Ranking minibinder variants against the Karamvirus small outer capsid protein

The target is the small outer capsid protein from Karamvirus.

Target sequence: MKFDYYAWQKAGRPASPAEHSTAYADRAHWKFNTPEDYVAIKSSFGKWVIAAKGQYTFEVPKEFFKLEITQQEFMERSEELVNLHKSFSDIAISGNAEEMNSAIETIRTKNFELQVASIIE

Starting binder sequence: MTEEELVLEYLSLIKNDPTVFGAFAVALSKQPPSPKTRFVRRKTTRAFGITEKQLDEIAREAAAQ

Computed backbone of the complex, before any changes:
């Protein structure tokens, strides 16, 4: 997963607190001014977020993410996502709230990754 | 979050994707009759503004693909 730092900076550094984050400082990212200060990471809840110097996490608009994958990988990920949706009816009927929440978070993350996918050869 | 809230959240995720909704409807139509199955079907019909007959038709059409 890549983060387009210069496009993000040009857009005025749009950011919000990461959902379920315990380490957000409202102005921490204003002190860091190089692309290497910011990295895309997957949170413990499976959501893609930006970490400023590994200390502060925050959400940015999805247009600043890029997942470079092959066309074959895109097709495989798409099929996996469809299969997860098919299995959700079983989880909704026989699963508990923890199992349902885990499935929903997995589906969100895989859908986000396809939405920001950039096909390479 | 409650099981009801999680069902509603999931339905909101698939609301704008007819292919995914069709796949869910097929899988839901195969579930055994139970209070939980009736609950999930009711939340689905209410969330999408459709009848149970329309939900079953969507499942049949998606299964034929």
């Amino acid at each position: 997963m890549k983060f387009d730092y210069y496009a993000w900076q040009k857009a005025g550094r749009p950011a919000s607190p990461a959902e379920h984050s315990t380490a957000y400082a409202d102005r921490a990212h204003w002190k860091f001014n190089t692309p290497e200060d910011y990295v895309a990471i997957k949170s413990s809840f499976g959501k893609w977020v930006i970490a400023a110097k590994g200390q502060y996490t925050f959400e940015v608009p999805k247009e600043f993410f890029k997942l470079e994958i092959t066309q074959q990988e895109f097709m495989e990920r798409s099929e996996e996502l469809v299969n997860l949706h098919k299995s959700f009816s079983d989880i909704a009927i026989s699963g508990n709230a923890e199992e349902m929440n885990s499935a929903i978070e997995t589906i969100r993350t895989k859908n986000f990754e396809l939405q920001v996918a950039s096909i390479i050869e | 979050m409650t099981e009801e809230e999680l069902v509603l959240e999931y339905l909101s995720l698939i609301k704008n994707d007819p292919t995914v909704f069709g796949a869910f409807a097929v899988a839901l139509s195969k579930q055994p009759p139970s209070p939980k199955t009736r609950f999930v079907r009711r939340k689905t019909t209410r969330a999408f503004g459709i009848t149970e007959k329309q939900l079953d038709e969507i499942a049949r059409e998606a299964a034929a693909q």

Every structure and outcome here is computed, and none has been confirmed by experiment.

Q: Does swapping E9D/L28Y into the starting binder compromise recognition of the target?

A: Yes, predicted recognition suffers badly, and no reliable complex emerges. The binder's Glu9, in helix 1, forms a salt bridge with target Arg108, while its Leu28, in helix 2, just grazes target Ser89. Aspartate keeps the charge with less reach, and tyrosine adds bulk, so either swap could be responsible. The starting design remains the running best.

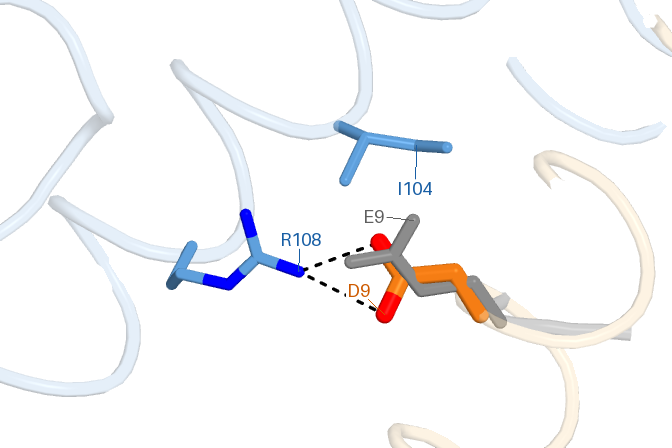
E9D beside target Ile104 and Arg108, with the old side chain gray, the new one orange and target residues blue. These views use one predicted model apiece and draw its polar contacts as dashes; some don't hold up in repeat predictions, and the text doesn't count them.

Q: Does L6E/V20H/T37M make the binder–target association less stable?

A: Yes, association is predicted to be far less stable, and the candidate is dropped. In the running best, Leu6 rests against target Ala97, Met100, Asn101 and Ile104, Val20 meets target His85, and Thr37, in helix 3, brushes target Ile93. A charge on the largely greasy patch under binder Leu6 is a plausible culprit, but the new arrangement is too uncertain to interpret.

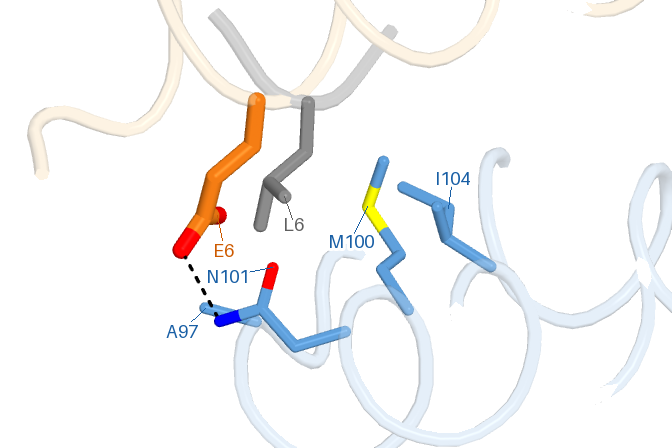
L6E with target Ala97, Met100, Asn101 and Ile104.

Q: With E9L/Q31R, is binding increased, decreased or unchanged?

A: Predicted binding is decreased, so the running best stands. Binder Leu9 lies against target Ile104 and Arg108 but cannot form glutamate's salt bridge. In a binder loop, Gln31 hydrogen-bonds to target Ser89 and Asp90 and leans on Ile93, whereas Arg31 only skims target Asp90 and Ser94. The lost polar bonds probably outweigh the added packing, which includes binder Leu28 against target Ile93.

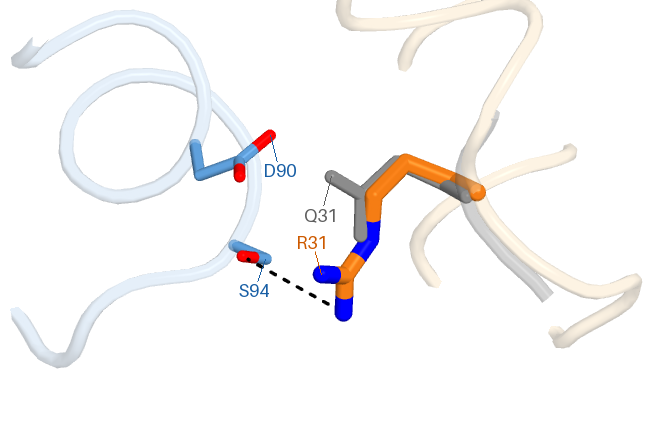
Q31R near target Asp90 and Ser94, with the old binder laid onto the new pose.

Q: Does E3Y/L28N/V40L strengthen binding to the target?

A: No, modelled binding is much weaker, with no dependable placement, and nothing is kept. Before the swaps, binder Glu3 lies against target Ala97 and Met100, binder Leu28 is near target Ser89, and binder Val40, in helix 3, meets target Ile93. Larger residues at 3 and 40 may crowd the fit, or a polar asparagine at 28 may unsettle the binder's own packing.

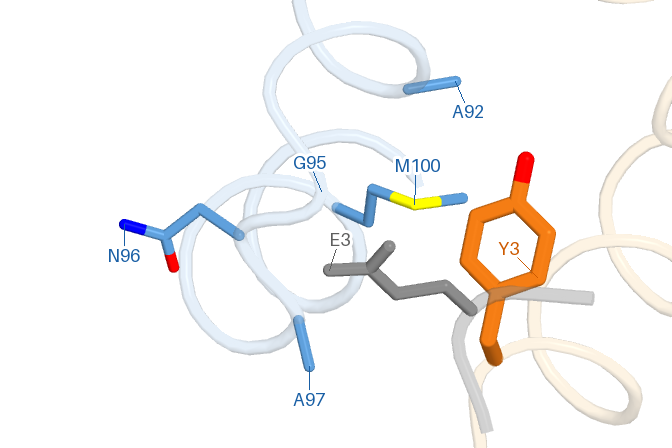
E3Y with target Ala92, Gly95, Asn96, Ala97 and Met100.

Q: Would M1P/K36Q count as an affinity-maturing change?

A: Yes, predicted affinity rises, and this candidate becomes the running best. At the binder's tip, Pro1 makes only glancing contact, like Met1. In helix 3, Gln36 trades lysine's hydrogen bonds to the backbone of target Ile93 and Gly95 for one to the backbone of Ala92, still leaning on Ile93. Binder Glu9 gains target Ile104, binder Thr37 gains target Ile93, and binder Glu3 shifts from target Ala97 to Gly95. A small reseating may explain the gain, though neither swap is tested alone.

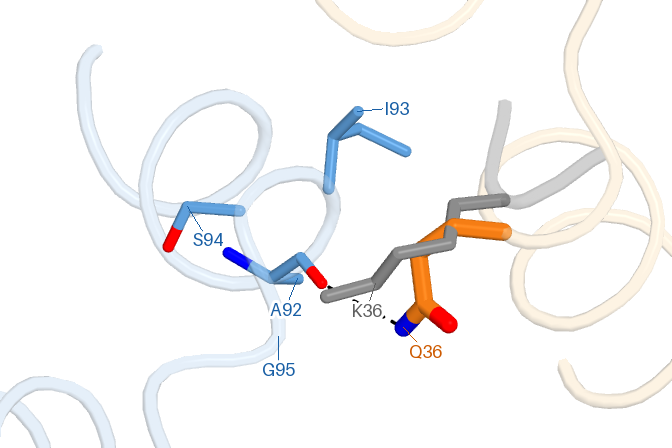
K36Q beside target Ala92, Ile93, Ser94 and Gly95.

Q: Does E9W/Y10E compromise recognition?

A: Yes, computed recognition is severely compromised, and the running best is unchanged. The binder's Tyr10, in helix 1, hydrogen-bonds to target His85 and nestles among His85, Phe88, Ile104 and Ile107. Glutamate would put a charge in that mostly hydrophobic site, while tryptophan at 9 gives up the salt bridge to target Arg108. Both may contribute to the lack of a credible complex.

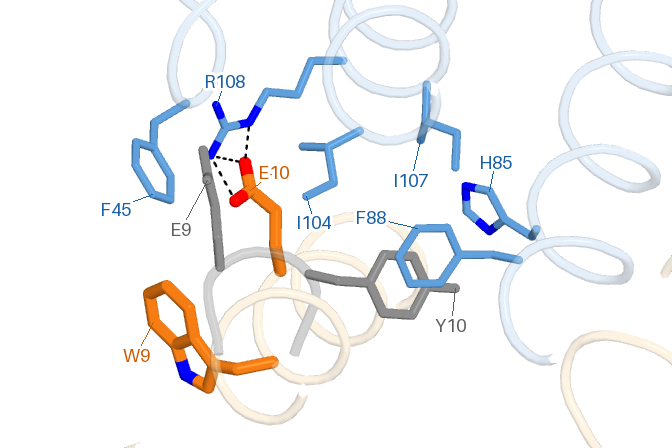
Y10E/E9W with target His85, Phe88, Ile104, Ile107 and Arg108.

Q: Does E9A/Q36H make the association less stable?

A: Yes, expected stability falls sharply, leaving the binder's position unresolved, and both swaps are discarded. Alanine cannot pair with target Arg108, and a histidine ring may not reach the backbone of target Ala92 as binder Gln36 does. The E9L candidate still docks without the salt bridge, so that loss alone seems an incomplete explanation.

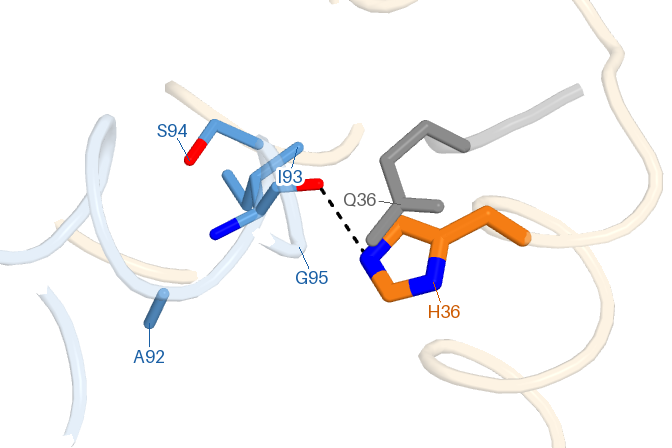
Q36H beside target Ala92, Ile93, Ser94 and Gly95.

Q: Does I14S/V40F strengthen binding?

A: No, predicted binding gets far weaker, no trustworthy structure results, and the running best holds. Binder Val40 fits against target Ala92 and Ile93, where a phenyl ring may be too large. Binder Ile14 hardly reaches target His85, so any harm from serine there might come through the binder's own fold.

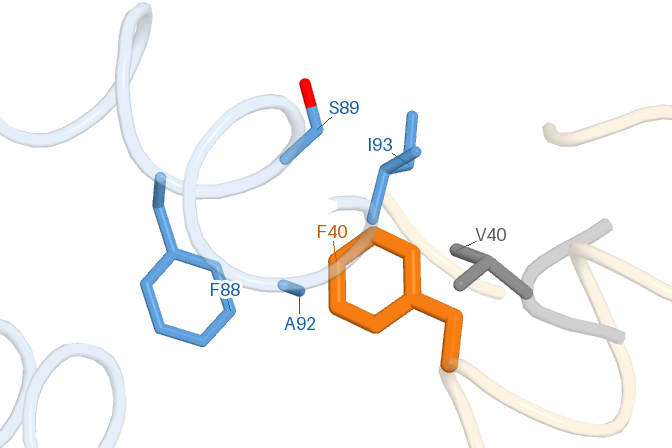
V40F with target Phe88, Ser89, Ala92 and Ile93.

Q: Would V7L/A27G mature the binder's affinity?

A: Yes, modelled affinity improves, and both swaps join the running best. Binder Leu7, like valine, only brushes target Met100. In helix 2, Ala27 has faint contact with target Lys86 and Ser89, but with Gly27 the backbones of binder residues 27 and 28 both hydrogen-bond to target Ser89. Removing a methyl group may let the helix settle closer, although the swaps are not separated. Elsewhere, binder Glu3 moves to target Asn96 and Ala97, while binder Glu9 and Thr37 lose their packing with target Ile104 and Ile93, respectively.

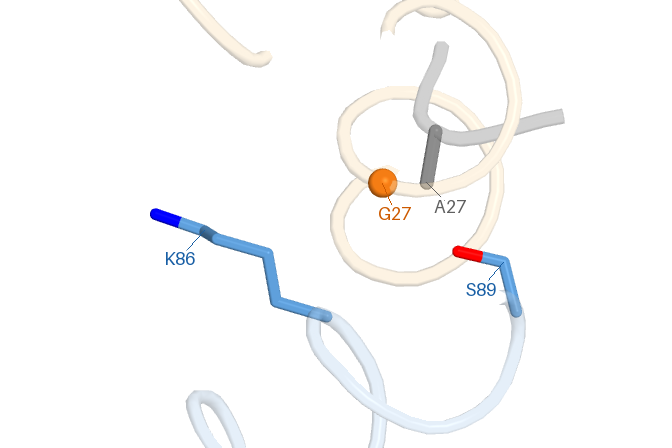
A27G opposite target Lys86 and Ser89.

Q: Does A23F/T37V leave binding increased, decreased or unchanged?

A: Computed binding is essentially unchanged, so the swaps are not kept. Binder Ala23, in helix 2, contacts target His85 and Lys86, whereas phenylalanine contacts Val82 and Lys86. Binder Val37 and Leu28 both settle onto target Ile93, but the bond from binder Gly27 to target Ser89 disappears. The gains and losses may simply cancel.

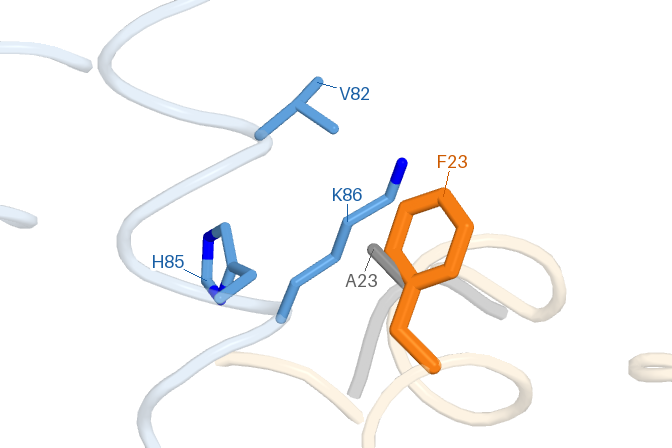
A23F with target Val82, His85 and Lys86.

Q: Does L6A/Y10Q/Q31Y compromise recognition of the target?

A: Yes, predicted recognition is far poorer, and the candidate, which cannot be placed with confidence, is set aside. Alanine offers less surface than binder Leu6 to target Met100 and Ile104. Glutamine lacks the ring that binder Tyr10 sets against target His85 and Phe88, and tyrosine replaces the amide linking binder Gln31 to target Ser89 and Asp90. With all three disturbed, the blame cannot be divided.

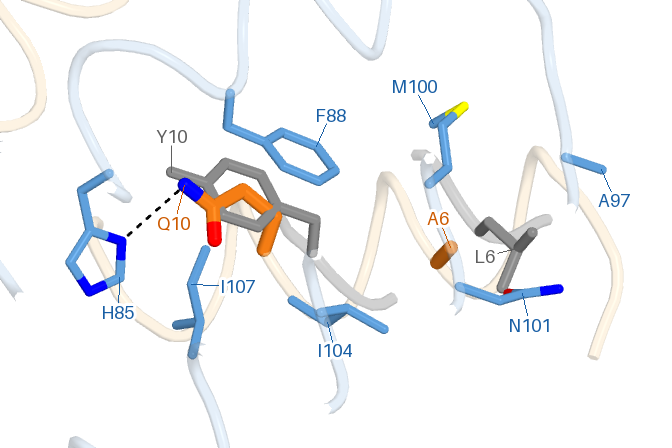
Y10Q/L6A with target His85, Phe88, Ala97, Met100 and Ile104.

Q: Does Y10R/A23L/V40S destabilize the association?

A: Yes, the modelled association is much less stable and its geometry unclear, so the running best stays. Arginine brings a charge to where binder Tyr10 meets target Phe88 and Ile104, and serine removes the greasy surface that binder Val40 offers target Ala92 and Ile93. These seem likelier causes than leucine at binder position 23, which accepts phenylalanine in another candidate.

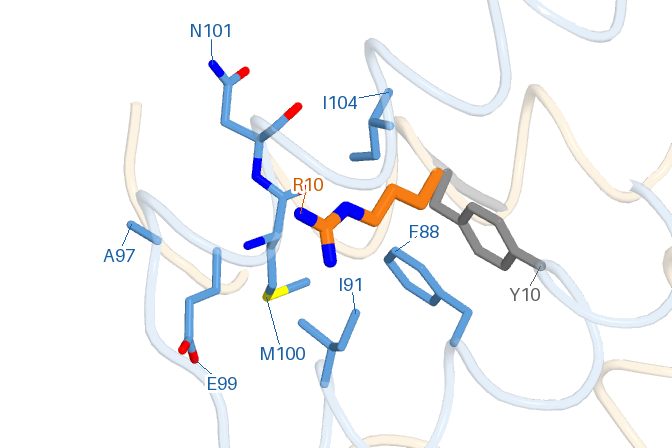
Y10R laid onto the earlier design's pose, near target Phe88, Ile91, Met100 and Ile104.

Q: Is binding increased, decreased or unchanged by L7R/V20A/Q36K?

A: Predicted binding is increased, making this the running best. Where binder Leu7 only skims target Met100, Arg7 lies against it and hydrogen-bonds to the backbone of target Ala92. Arginine's long stem and polar tip plausibly suit this spot, though the credit cannot be isolated. Binder Ala20 keeps valine's contact with target His85, and the restored Lys36 keeps target Ile93 without glutamine's bond to Ala92. Binder Ala23 and Thr37 gain target Val82 and Ile93, respectively, while binder Gln31 loses its hydrogen bond to target Asp90.

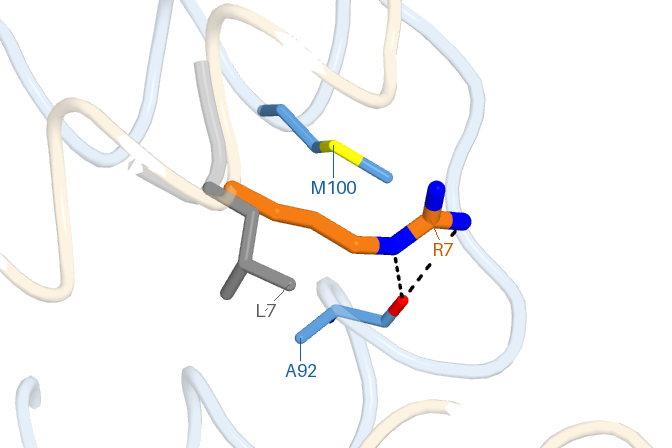
L7R with target Ala92 and Met100.

Q: Does T19V/A20Y/G27E strengthen binding?

A: No, binding is expected to weaken, and these helix 2 swaps are left behind. Binder Val19, like threonine, scarcely meets target Val82, while Tyr20 extends alanine's contact with target His85 to Leu81 and Val82. Binder Glu27 leans on target Lys86 but loses glycine's backbone bond to Ser89, although binder Phe24 gains one. The larger side chains may shift the helix into a poorer fit despite the new contacts.

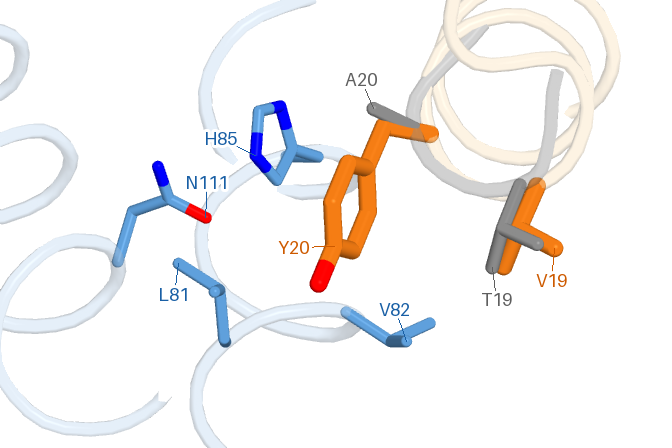
A20Y/T19V with target Leu81, Val82, His85 and Asn111.

Q: Would L13M/L28E be considered affinity-maturing?

A: No, computed affinity erodes steeply, with no convincing complex, and the running best is retained. Binder Leu13, in helix 1, rests on target Arg108, and binder Leu28 both touches target Ser89 and bonds to it through the backbone. Methionine is a fairly conservative replacement, so suspicion falls more on the charge at 28.

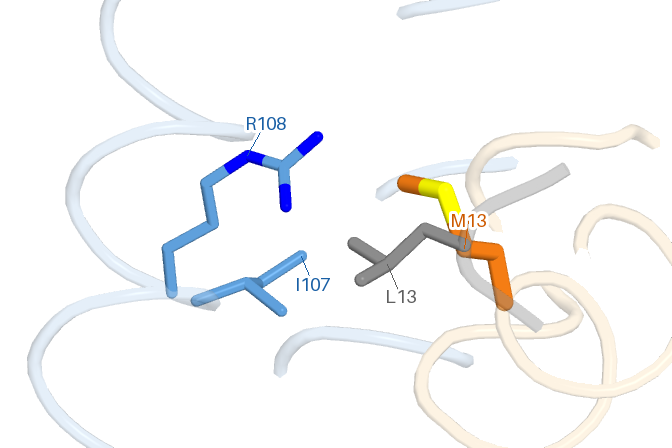
L13M laid onto the earlier design's pose, beside target Ile107 and Arg108.

Q: Does L6V/L28A compromise recognition?

A: Yes, modelled recognition drops greatly, the docking becomes uncertain, and neither swap is carried forward. Both residues stay hydrophobic but shrink. Valine may fail to span target Ala97, Met100, Asn101 and Ile104 as binder Leu6 does, and alanine at 28 has less to set against target Ser89. Size or shape therefore seems to matter at one or both positions.

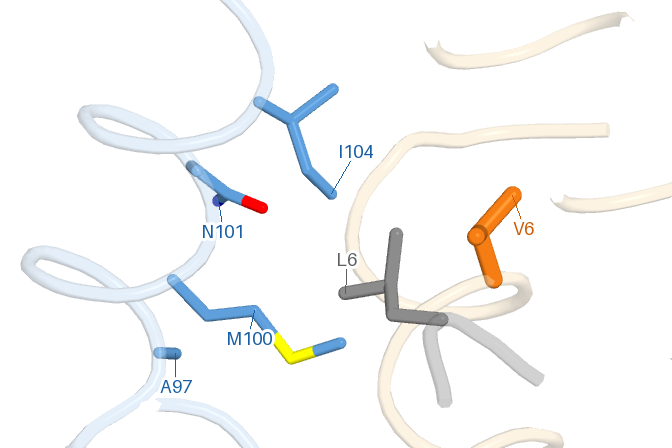
L6V with target Ala97, Met100, Asn101 and Ile104.

Q: Does E9M/L28D make the complex less stable?

A: Yes, it is predicted to be far less stable, with no well-defined arrangement, so the running best stands. Methionine cannot keep binder Glu9's salt bridge to target Arg108, and aspartate puts a short, charged side chain where binder Leu28 meets target Ser89. Aspartate is also a poor helix former, which could disturb the backbone that bonds to that serine.

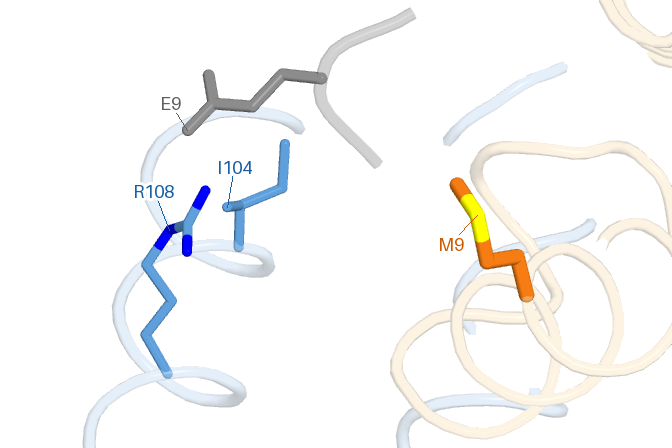
E9M laid onto the earlier design's pose, beside target Ile104 and Arg108.

Q: Does Y10F/F24R strengthen binding to the target?

A: No, expected binding is much weaker, and the candidate is dropped without a reliable structure. Phenylalanine keeps the ring of binder Tyr10 but lacks the hydroxyl for bonding to target His85. In helix 2, arginine replaces the Phe24 ring that lies against target Phe88 and Ser89. That charge could be damaging by itself, so the hydroxyl's worth remains open.

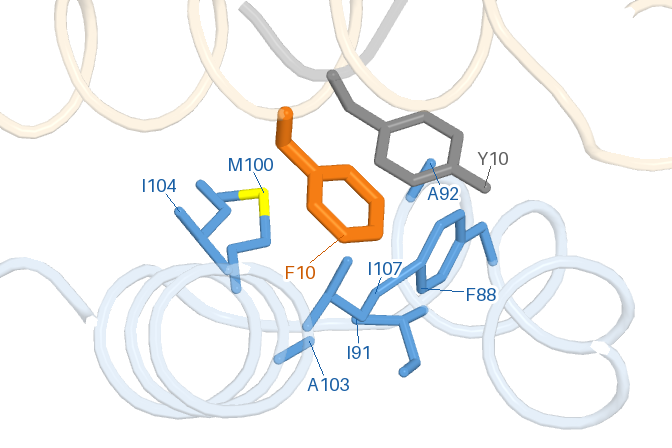
Y10F with target Phe88, Ile91, Met100, Ile104 and Ile107.

Q: Would L28S/Q31A count as an affinity-maturing change?

A: No, predicted affinity erodes heavily, the binder finds no secure position, and the swaps are not kept. Binder Leu28 and Gln31 both hydrogen-bond to target Ser89, and Gln31 also lies against target Asp90 and Ile93. Serine retains a backbone that could bond but loses leucine's bulk, and alanine removes the amide, probably loosening the hold around that target serine.

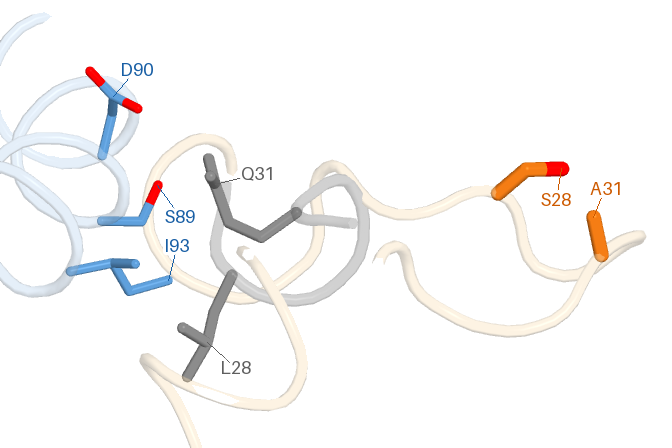
Q31A/L28S laid onto the earlier design's pose, with target Ser89, Asp90 and Ile93.

The best design overall is the one produced by L7R/V20A/Q36K. It differs from the start by M1P/V7R/V20A/A27G and is predicted to bind far better, with a confidently modelled interface.

Its sequence: PTEEELRLEYLSLIKNDPTAFGAFAVGLSKQPPSPKTRFVRRKTTRAFGITEKQLDEIAREAAAQ

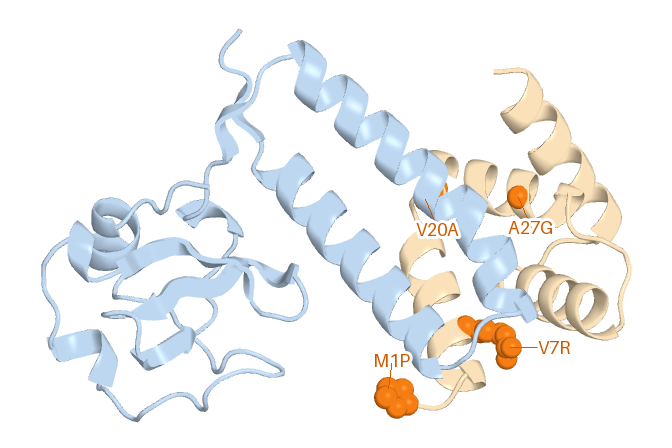
The whole final complex, with the target pale blue, the binder pale orange and side chains that differ from the start as orange spheres.

So what does this target want from a binder? On binder helix 1, the predictions favor leucine at 6 and tyrosine at 10, covering the largely hydrophobic surface around target Phe88, Ala97, Met100 and Ile104, with the tyrosine bonding to His85. Around them, they favor binder Glu3 against target Ala97 and Met100, binder Arg7 reaching the backbone of target Ala92, and binder Glu9 and Leu13 at target Arg108.

On helix 2 and the following loop, they favor small residues at 20 and 27, phenylalanine at 24, leucine at 28 and glutamine at 31, an arrangement that gathers hydrogen bonds on target Ser89. Binder position 23 appears more forgiving. On helix 3, they favor a compact valine at 40 against target Ala92 and Ile93, with lysine or glutamine at 36.

The predictions argue against charging or shrinking binder positions 6, 10 and 28, giving up the polar bonds at 9 and 31, and making 40 bulkier or polar. Because every candidate combines swaps, each preference is an inference, but together they favor a close fit with well-placed hydrogen bonds over added bulk.